# Designing a nanobody against an Oceanirhabdus DUF3343 domain-containing protein

Target sequence: MDKIYLITFKNTHDAIKGESIANKKNVKVRVMPTPTKITKSCGISLEMNHENMLILKEEIKKEKMNINNIYLIKNGEYISSEIDNI

Starting nanobody (VHH) sequence: QVQLVESGGGLVQAGGSLRLSCAVSGRTSELVLLGWFRQAPGKEREFVAGIRAIAPVTYVADSAKGRFTISRDNAKNSVYLQMDSLKPEDTALYYCAAAKSYWVGEYYKEELYDYWGQGTQVTVSS

The two are predicted to dock like this:
């Protein structure tokens, strides 16, 4: 089963830049409202599969994409994930 | 649920202006994108303009660039389409639409929109 990730952002500006990066990299990401149980993040989140998460992982590590947190979505739960373990 | 009610359509002469309004009600916190589509007789419904629900980002179809402006008023839960320099080919039923999510770069695809109004008619005479 393919793993699904959610990326959250601290503010709207960073979220919009993240979407732009995803678009330029031709990665398939879905814009979603941030789940209410996730706090200290702006209301915009990006959801993608594992393959596309790996591509964005490189942009995050290059500091071109500023994020708040990454979550693995499993059985309706959001499990905090460290970028190096992905 | 989300409900969308359009208003402001009518008959206008070519070169004229019209402002469409869309009243948005219900669980609006779940929306990420609002937009306007139009359907001329015998044609498929097409994207006109879109606006992000919580960011000041807009999209306008090439056929409408420089003539149409989309905006929103969050206090009134309303989205507007200002249409200037109207042409007979702008004649169509205009729909307000809203999405709970969408694929990045695919804001123009109608199948990604979850909620639709009943439409308001715009007729542009020569």
């Amino acid at each position: 089963m393919d793993k699904i990730y959610l990326i959250t952002f601290k503010n709207t500006h960073d979220a919009i830049k993240g979407e732009s990066i995803a678009n330029k990299k031709n990665v398939k990401v879905r814009v979603m409202p941030t789940p209410t149980k996730i706090t200290k993040s702006c209301g915009i989140s990006l959801e993608m599969n594992h393959e596309n998460m790996l591509i964005l992982k490189e942009e995050i590590k290059k500091e071109k994409m500023n994020i708040n947190n990454i979550y693995l979505i499993k059985n309706g739960e959001y499990i905090s994930s460290e970028i190096d373990n992905i | 649920q989300v409900q969308l009610v359009e208003s402001g359509g009518g008959l206008v002469q070519a070169g004229g202006s019209l402002r469409l309004s869309c009243a948005v009600s219900g669980r609006t916190s779940e929306l990420v994108l609002l937009g306007w589509f139009r359907q001329a007789p015998g044609k498929e419904r097409e994207f006109v303009a879109g606006i992000r629900a919580i960011a000041p980002v807009t999209y306008v179809a090439d056929s409408a660039k420089g003539r149409f402006t989309i905006s929103r008023d969050n206090a009134k839960n309303s989205v507007y389409l200002q249409m200037d320099s109207l042409k007979p080919e702008d004649t169509a039923l205009y729909y307000c639409a809203a999405a709970k999510s969408y694929w990045v770069g695919e804001y123009y695809k109608e199948e990604l929109y979850d909620y639709w109004g009943q439409g308001t008619q715009v007729t542009v005479s020569s």

The site on the target combines helix residues T12, I16, E19, A22 and N23, strand residues R30 to P33 and I44, and loop residues K28, V29 and G43. Numbering is sequential along each chain and follows no antibody scheme.

At the start, the binder's CDR3 runs along target K28 to V31, with backbone hydrogen bonds from Y102 to target V31 and from V104 to target V29. CDR1 meets target V31 to P33, while CDR2 covers target I16, E19, G43 and I44.

All structures and outcomes here are computed rather than measured. Each round makes replacements in the working design, the best binder so far.

## Round 1

Q: If the S29G, R52Y variant were made, would it lose grip on the target?

A: No, its predicted grip stays about the same. In CDR2, R52 forms a salt bridge with target E19. Tyrosine substitutes a hydrogen bond and rests against target I16 and I44, while binder Y102 also bonds to E19. These gains may offset the lost charge pair. In CDR1, S29G removes a faint contact with target P33. Neither replacement is kept.

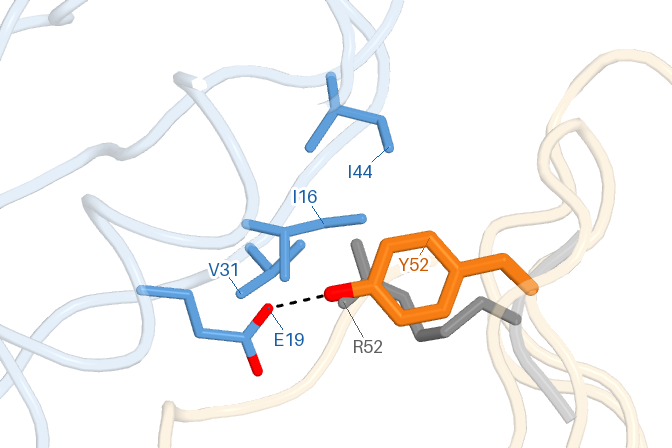
R52Y near target I16, E19, V31 and I44, with the old side chain gray, the new one orange and target residues blue. The close-ups each come from a single predicted structure, whose polar contacts are dashed; some don't hold up in repeat predictions, and the text doesn't count them.

## Round 2

Q: Can you tell me whether E30S with G105K damages the interface?

A: Yes, predicted binding suffers, and both are dropped. CDR1 position 30 only grazes target P33 with either side chain. In CDR3, G105 has no steady partner, whereas lysine lies against target N23 and hydrogen-bonds to it. That gain does not explain the decline. The loop may need glycine's flexibility, though the replacements are not separated here.

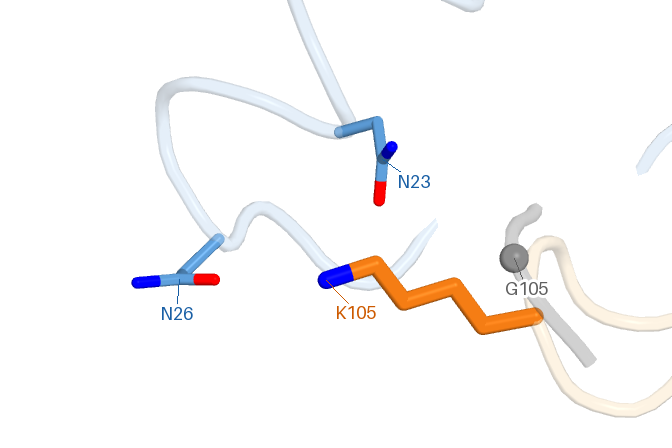
G105K beside target N23 and N26.

## Round 3

Q: Should R52Y alone go into affinity maturation?

A: It is optional; modelled binding seems unaffected. Tyrosine again trades the salt bridge to target E19 for a hydrogen bond, plus contact with target I16 and I44. Binder Y59 and Y102 also bond to E19, while binder A55 leaves I16. The exchange looks even, which suggests that S29G matters little in round 1. The working design keeps R52.

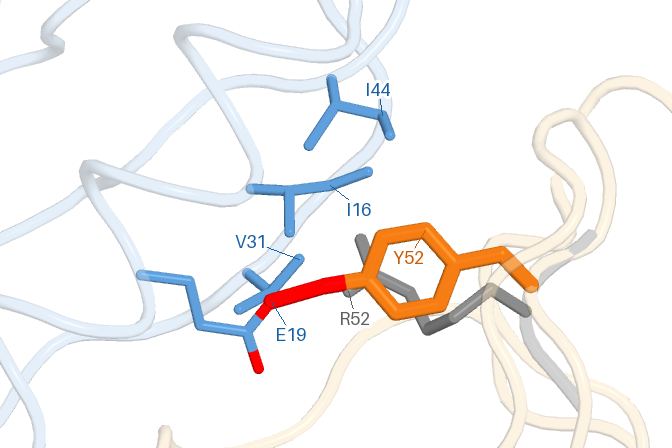
R52Y among target I16, E19, V31 and I44.

## Round 4

Q: Would a V32F variant lose grip on the target?

A: Yes, its grip is predicted to loosen. V32 in CDR1 sits against the nonpolar target stretch V31, M32 and P33. Phenylalanine keeps those partners and also reaches target I44, so lost contact is not the explanation. The ring may be too bulky to sit comfortably. Valine stays.

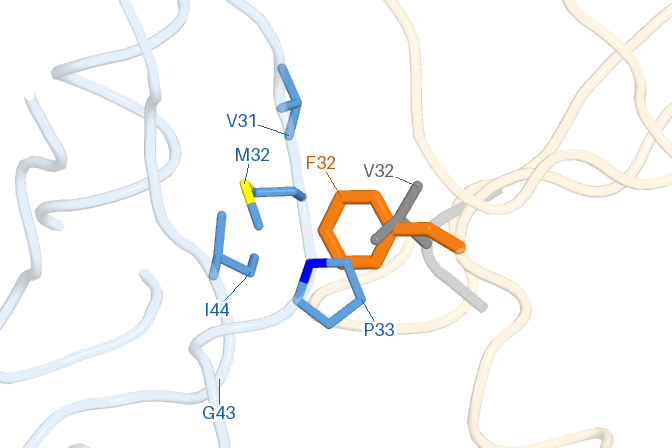
V32F with target V31, M32, P33, G43 and I44.

## Round 5

Q: Does G105L damage the interface?

A: Yes, binding is expected to suffer, so glycine remains. Leucine reaches target N23 and N26, where glycine makes no lasting contact. A greasy side chain is a poor partner for these polar amides. Since lysine also accompanies a decline, a shared cause may be that side chains restrict the backbone next to binder V104.

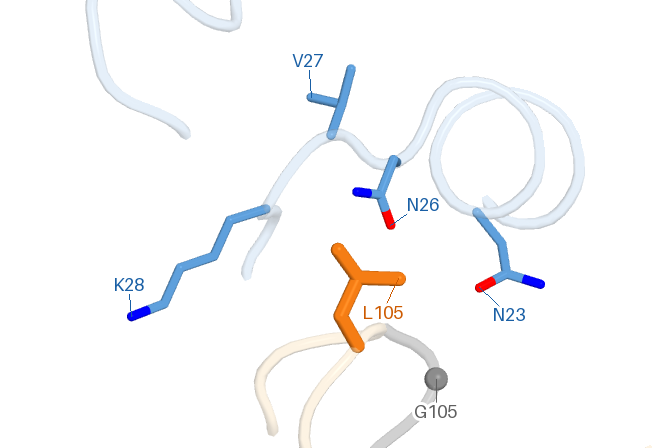
G105L near target N23, N26, V27 and K28.

## Round 6

Q: Should I54F and S101Q go into affinity maturation?

A: No; together they seem to undermine computed binding. I54 in CDR2 touches target G43 and I44, but phenylalanine retains only I44. In CDR3, glutamine keeps serine's contact with target R30 and adds a hydrogen bond to it. Either larger side chain could fit less well, and neither is carried forward.

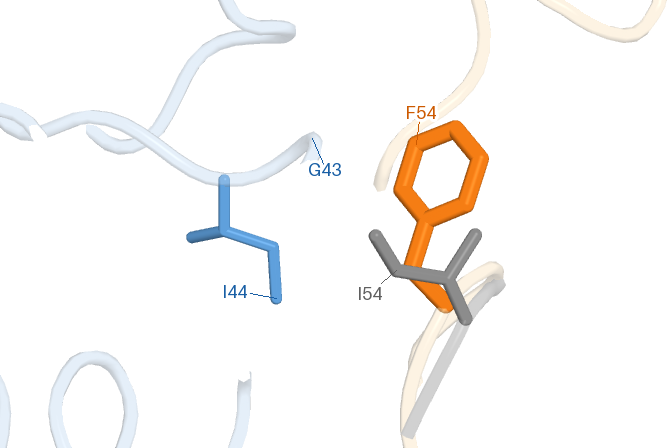
I54F beside target G43 and I44.

## Round 7

Q: If S29D and S101R were made together, would the binder lose grip?

A: Yes, its predicted grip loosens greatly, and both are discarded. Beforehand, S29 brushes target P33 and S101 rests on target R30. The variant cannot be placed reliably, so its contacts are unknown. Repulsion between the new arginine and target R30 is plausible, but S29D may contribute.

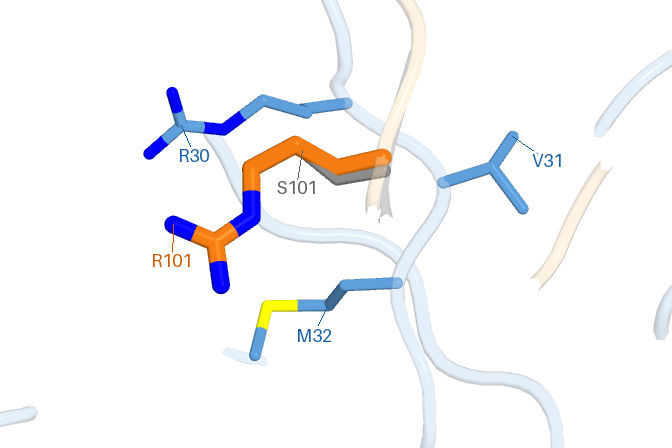
S101R with target R30, V31 and M32.

## Round 8

Q: Would you be able to tell me whether V32I with R52F harms the interface?

A: It does not; predicted binding benefits, and both enter the working design. I32 holds target M32 and P33 but loses V31. F52 gives up the salt bridge to target E19 and lies against target I16 and I44, while binder Y59 and Y102 hydrogen-bond to E19.

The ring plausibly suits the nonpolar isoleucines while the tyrosines satisfy the acid. However, R52Y makes similar contacts without a gain, so the credit could belong to either replacement or both.

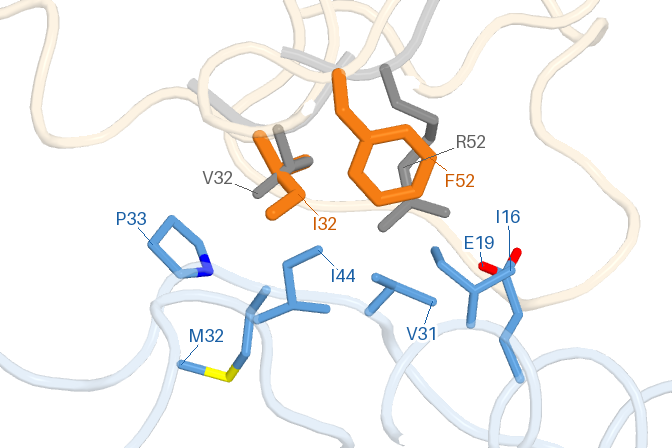
V32I and R52F among target I16, E19, V31, M32, P33 and I44.

## Round 9

Q: Does S101G belong in affinity maturation?

A: No; it seems to undermine modelled binding severely. In the working design, S101 hydrogen-bonds to target R30 and nestles against R30 and M32. Glycine only skims target R30 and V31. Losing the hydroxyl probably removes an anchor, and added flexibility may unsettle the neighbouring backbone pairing. Serine stays.

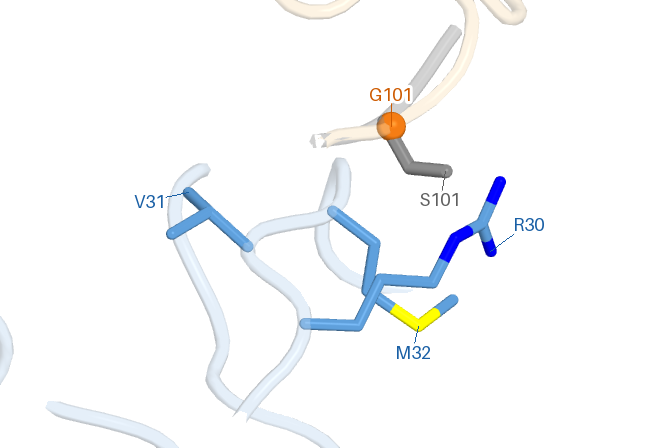
S101G beside target R30, V31 and M32.

## Round 10

Q: Would the I32Y, F52I variant lose its hold on the target?

A: Yes, its predicted hold is far weaker, so the working design stands. I32 normally meets target M32 and P33, and F52 meets target I16 and I44. No dependable arrangement emerges for the variant. Tyrosine may crowd position 32, as suspected for V32F, although losing the ring at 52 could also matter.

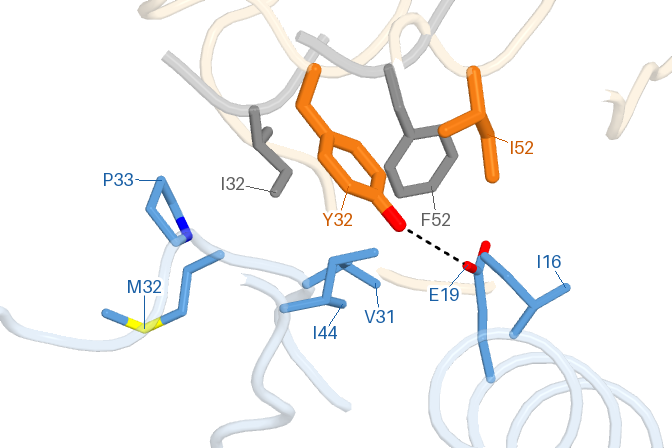
I32Y and F52I with target I16, E19, V31, M32, P33 and I44.

## Round 11

Q: Do L33I and Y108M damage the interface?

A: No, binding is expected to benefit, and both are carried forward. Neither position 33 in CDR1 nor 108 in CDR3 has a steady target contact, before or after. Binder I32 does regain target V31. This hints at a shift in loop support, but the contacts cannot say which replacement is responsible.

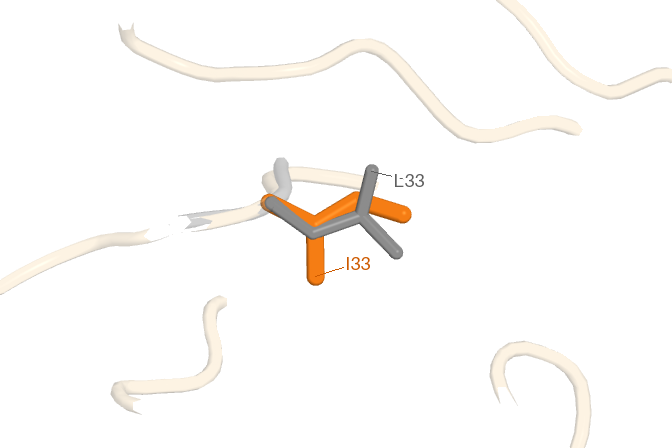
L33I, with no target residue close enough to be drawn.

## Round 12

Q: Should S29A and Y102I go into affinity maturation?

A: No; the pair seems to weaken predicted binding and is dropped. Position 29 still brushes target P33. Isoleucine at 102 preserves the backbone bond and contact with target V31, but loses tyrosine's hydrogen bond and packing with target E19. Binder Y59 loses its bond to E19 too. Leaving that acid without these donors is the likelier cause.

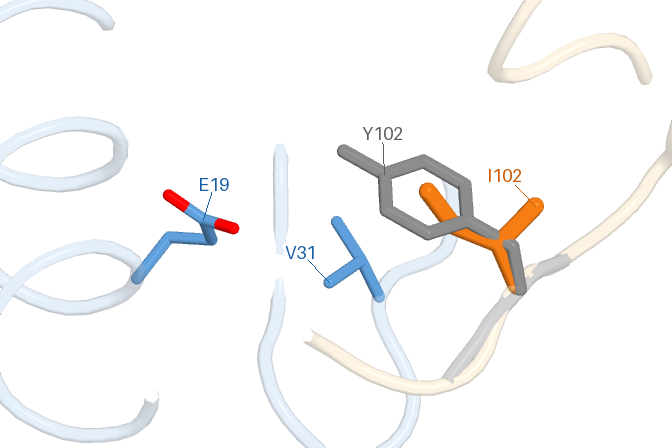
Y102I near target E19 and V31.

## Round 13

Q: If Y59P and Y102I were combined, would the binder lose grip?

A: Yes, its computed grip loosens sharply, and neither is kept. Both tyrosines hydrogen-bond to target E19, which neither new side chain can do. Proline may also distort the CDR2 backbone. These are inferences, because the variant's position on the target is too uncertain to read contacts from.

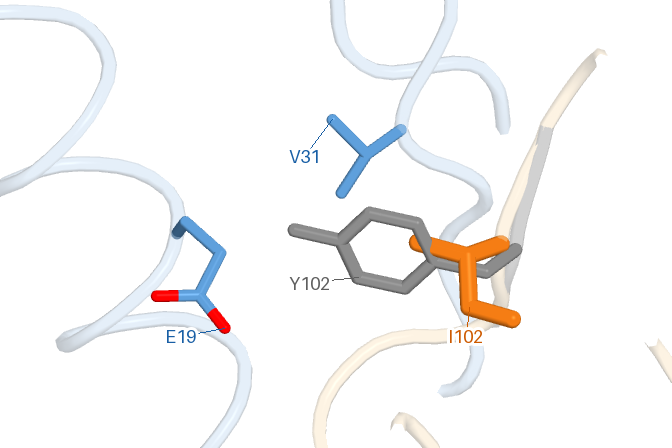
Y102I with target E19 and V31.

## Round 14

Q: Can you tell me whether Y59S damages the interface?

A: Yes, predicted binding suffers badly. Y59 hydrogen-bonds to target E19, whereas serine finds no lasting partner, and binder V104 also loses target A22. Serine has a hydroxyl but is probably too short to deliver it to the acid. The working design keeps Y59.

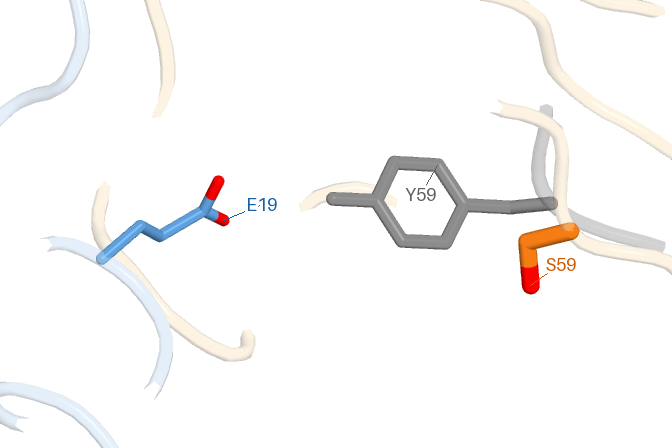
Y59S and target E19.

## Round 15

Q: Should I54F and V104S enter affinity maturation?

A: They are optional; computed binding seems unaffected, and they are not adopted. F54 loses isoleucine's contacts with target C42, G43 and I44. S104 gives up valine's packing against target E19, A22, N23 and V29, but keeps the backbone pairing and adds hydrogen bonds to the backbone of target V27 and V29. Target E19 bonds to the backbone of binder G105 and loses binder Y59. The new polar contacts may balance the losses.

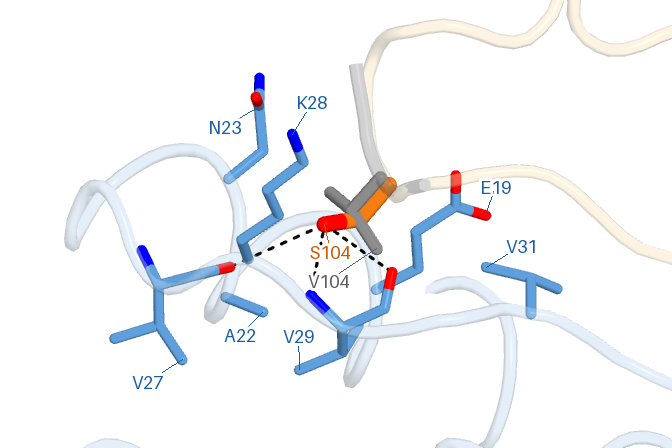
V104S among target E19, A22, N23, V27, K28, V29 and V31.

## Round 16

Q: If the L112N variant were made, would it lose grip?

A: No, its grip is predicted to tighten, and L112N joins the working design. Neither side chain at this CDR3 position steadily touches the target, and the only contact change is that binder S101 stops packing against target R30. The contacts do not explain the gain; an indirect effect on loop shape is possible.

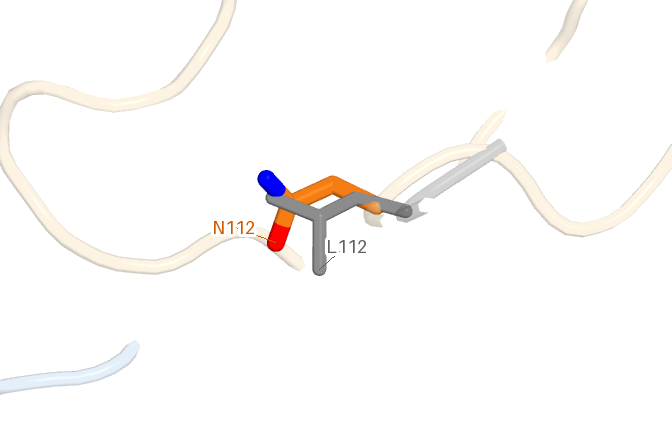
L112N, with no target residue near enough to be drawn.

## Round 17

Q: Does Y102S harm the interface?

A: Yes, modelled binding suffers, so tyrosine stays. Serine retains the backbone bond to target V31 but loses the hydrogen bond to target E19 and the packing against both. Binder F52 picks up contact with those residues, apparently without making up the difference. As with isoleucine, backbone pairing seems unable to replace tyrosine's reach.

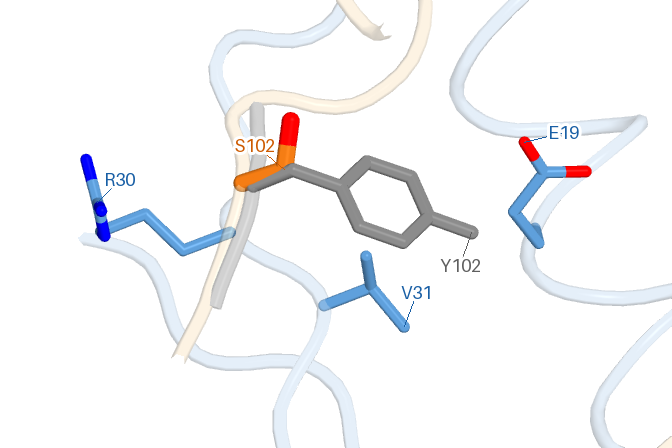
Y102S beside target E19, R30 and V31.

## Round 18

Q: Should S101G and G105Y go into affinity maturation?

A: No; they seem to undermine predicted binding greatly and are dropped. G101 loses the hydrogen bond to target R30 and only grazes target V31 and M32. Where G105 brushes target N23, tyrosine leans on target N26 and hydrogen-bonds to it. Binder F52 and I54 also lose target I44 and G43, respectively. S101G is very costly alone in round 9, so it could account for much of this.

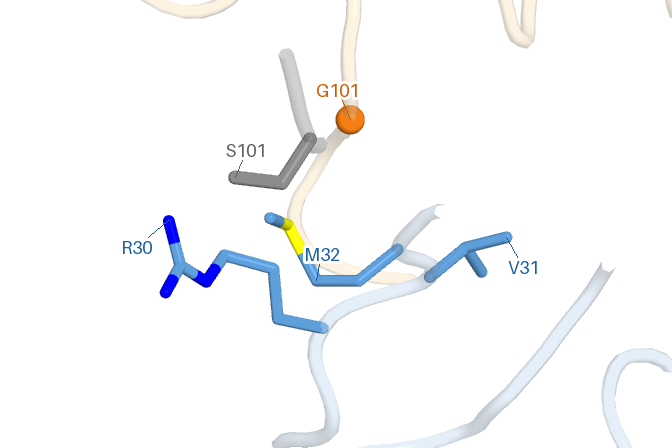
S101G near target R30, V31 and M32.

## The resulting design

The best design carries V32I, L33I, R52F, Y108M and L112N. It is predicted to bind far better than the start, and its interface is modelled with confidence.

Final sequence: QVQLVESGGGLVQAGGSLRLSCAVSGRTSELIILGWFRQAPGKEREFVAGIFAIAPVTYVADSAKGRFTISRDNAKNSVYLQMDSLKPEDTALYYCAAAKSYWVGEYMKEENYDYWGQGTQVTVSS

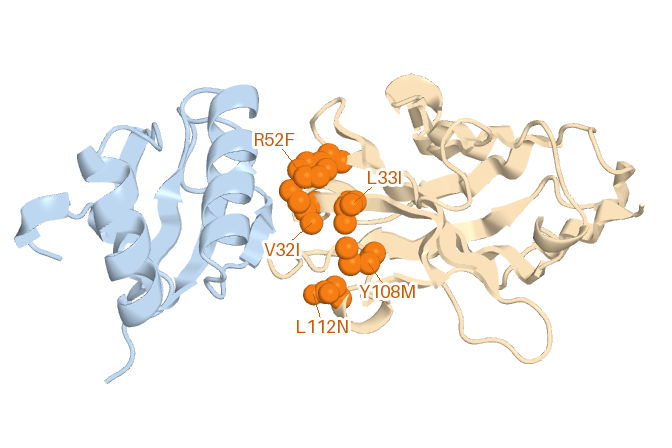
The whole final complex, with the target pale blue, the binder pale orange and side chains that differ from the start as orange spheres.

## What this target wants from a binder

The predictions favor a CDR3 that pairs its backbone with target V29 and V31. Along it, they favor a small hydrogen-bonding serine at 101 for target R30, tyrosine at 102 and glycine at 105. Binder W103 covers target K28 to R30 but is never varied. Position 104 carries valine, though serine is tolerated alongside I54F.

Target E19 appears best served by long hydrogen-bond donors, binder Y59 and Y102, and the salt bridge from binder position 52 is dispensable. The surrounding surface suits nonpolar side chains: binder I32 against target V31 to P33, and binder F52, I54 and V57 over the patch formed by target I16, G43 and I44. Away from the contacts, the predictions favor L33I with Y108M, and L112N.

They disfavor aromatic rings at binder position 32, glycine at 101, shortening either tyrosine that reaches target E19, and bulky side chains at 105, even when these add contacts. Larger residues at 101 also look risky, although they are tried only alongside other replacements.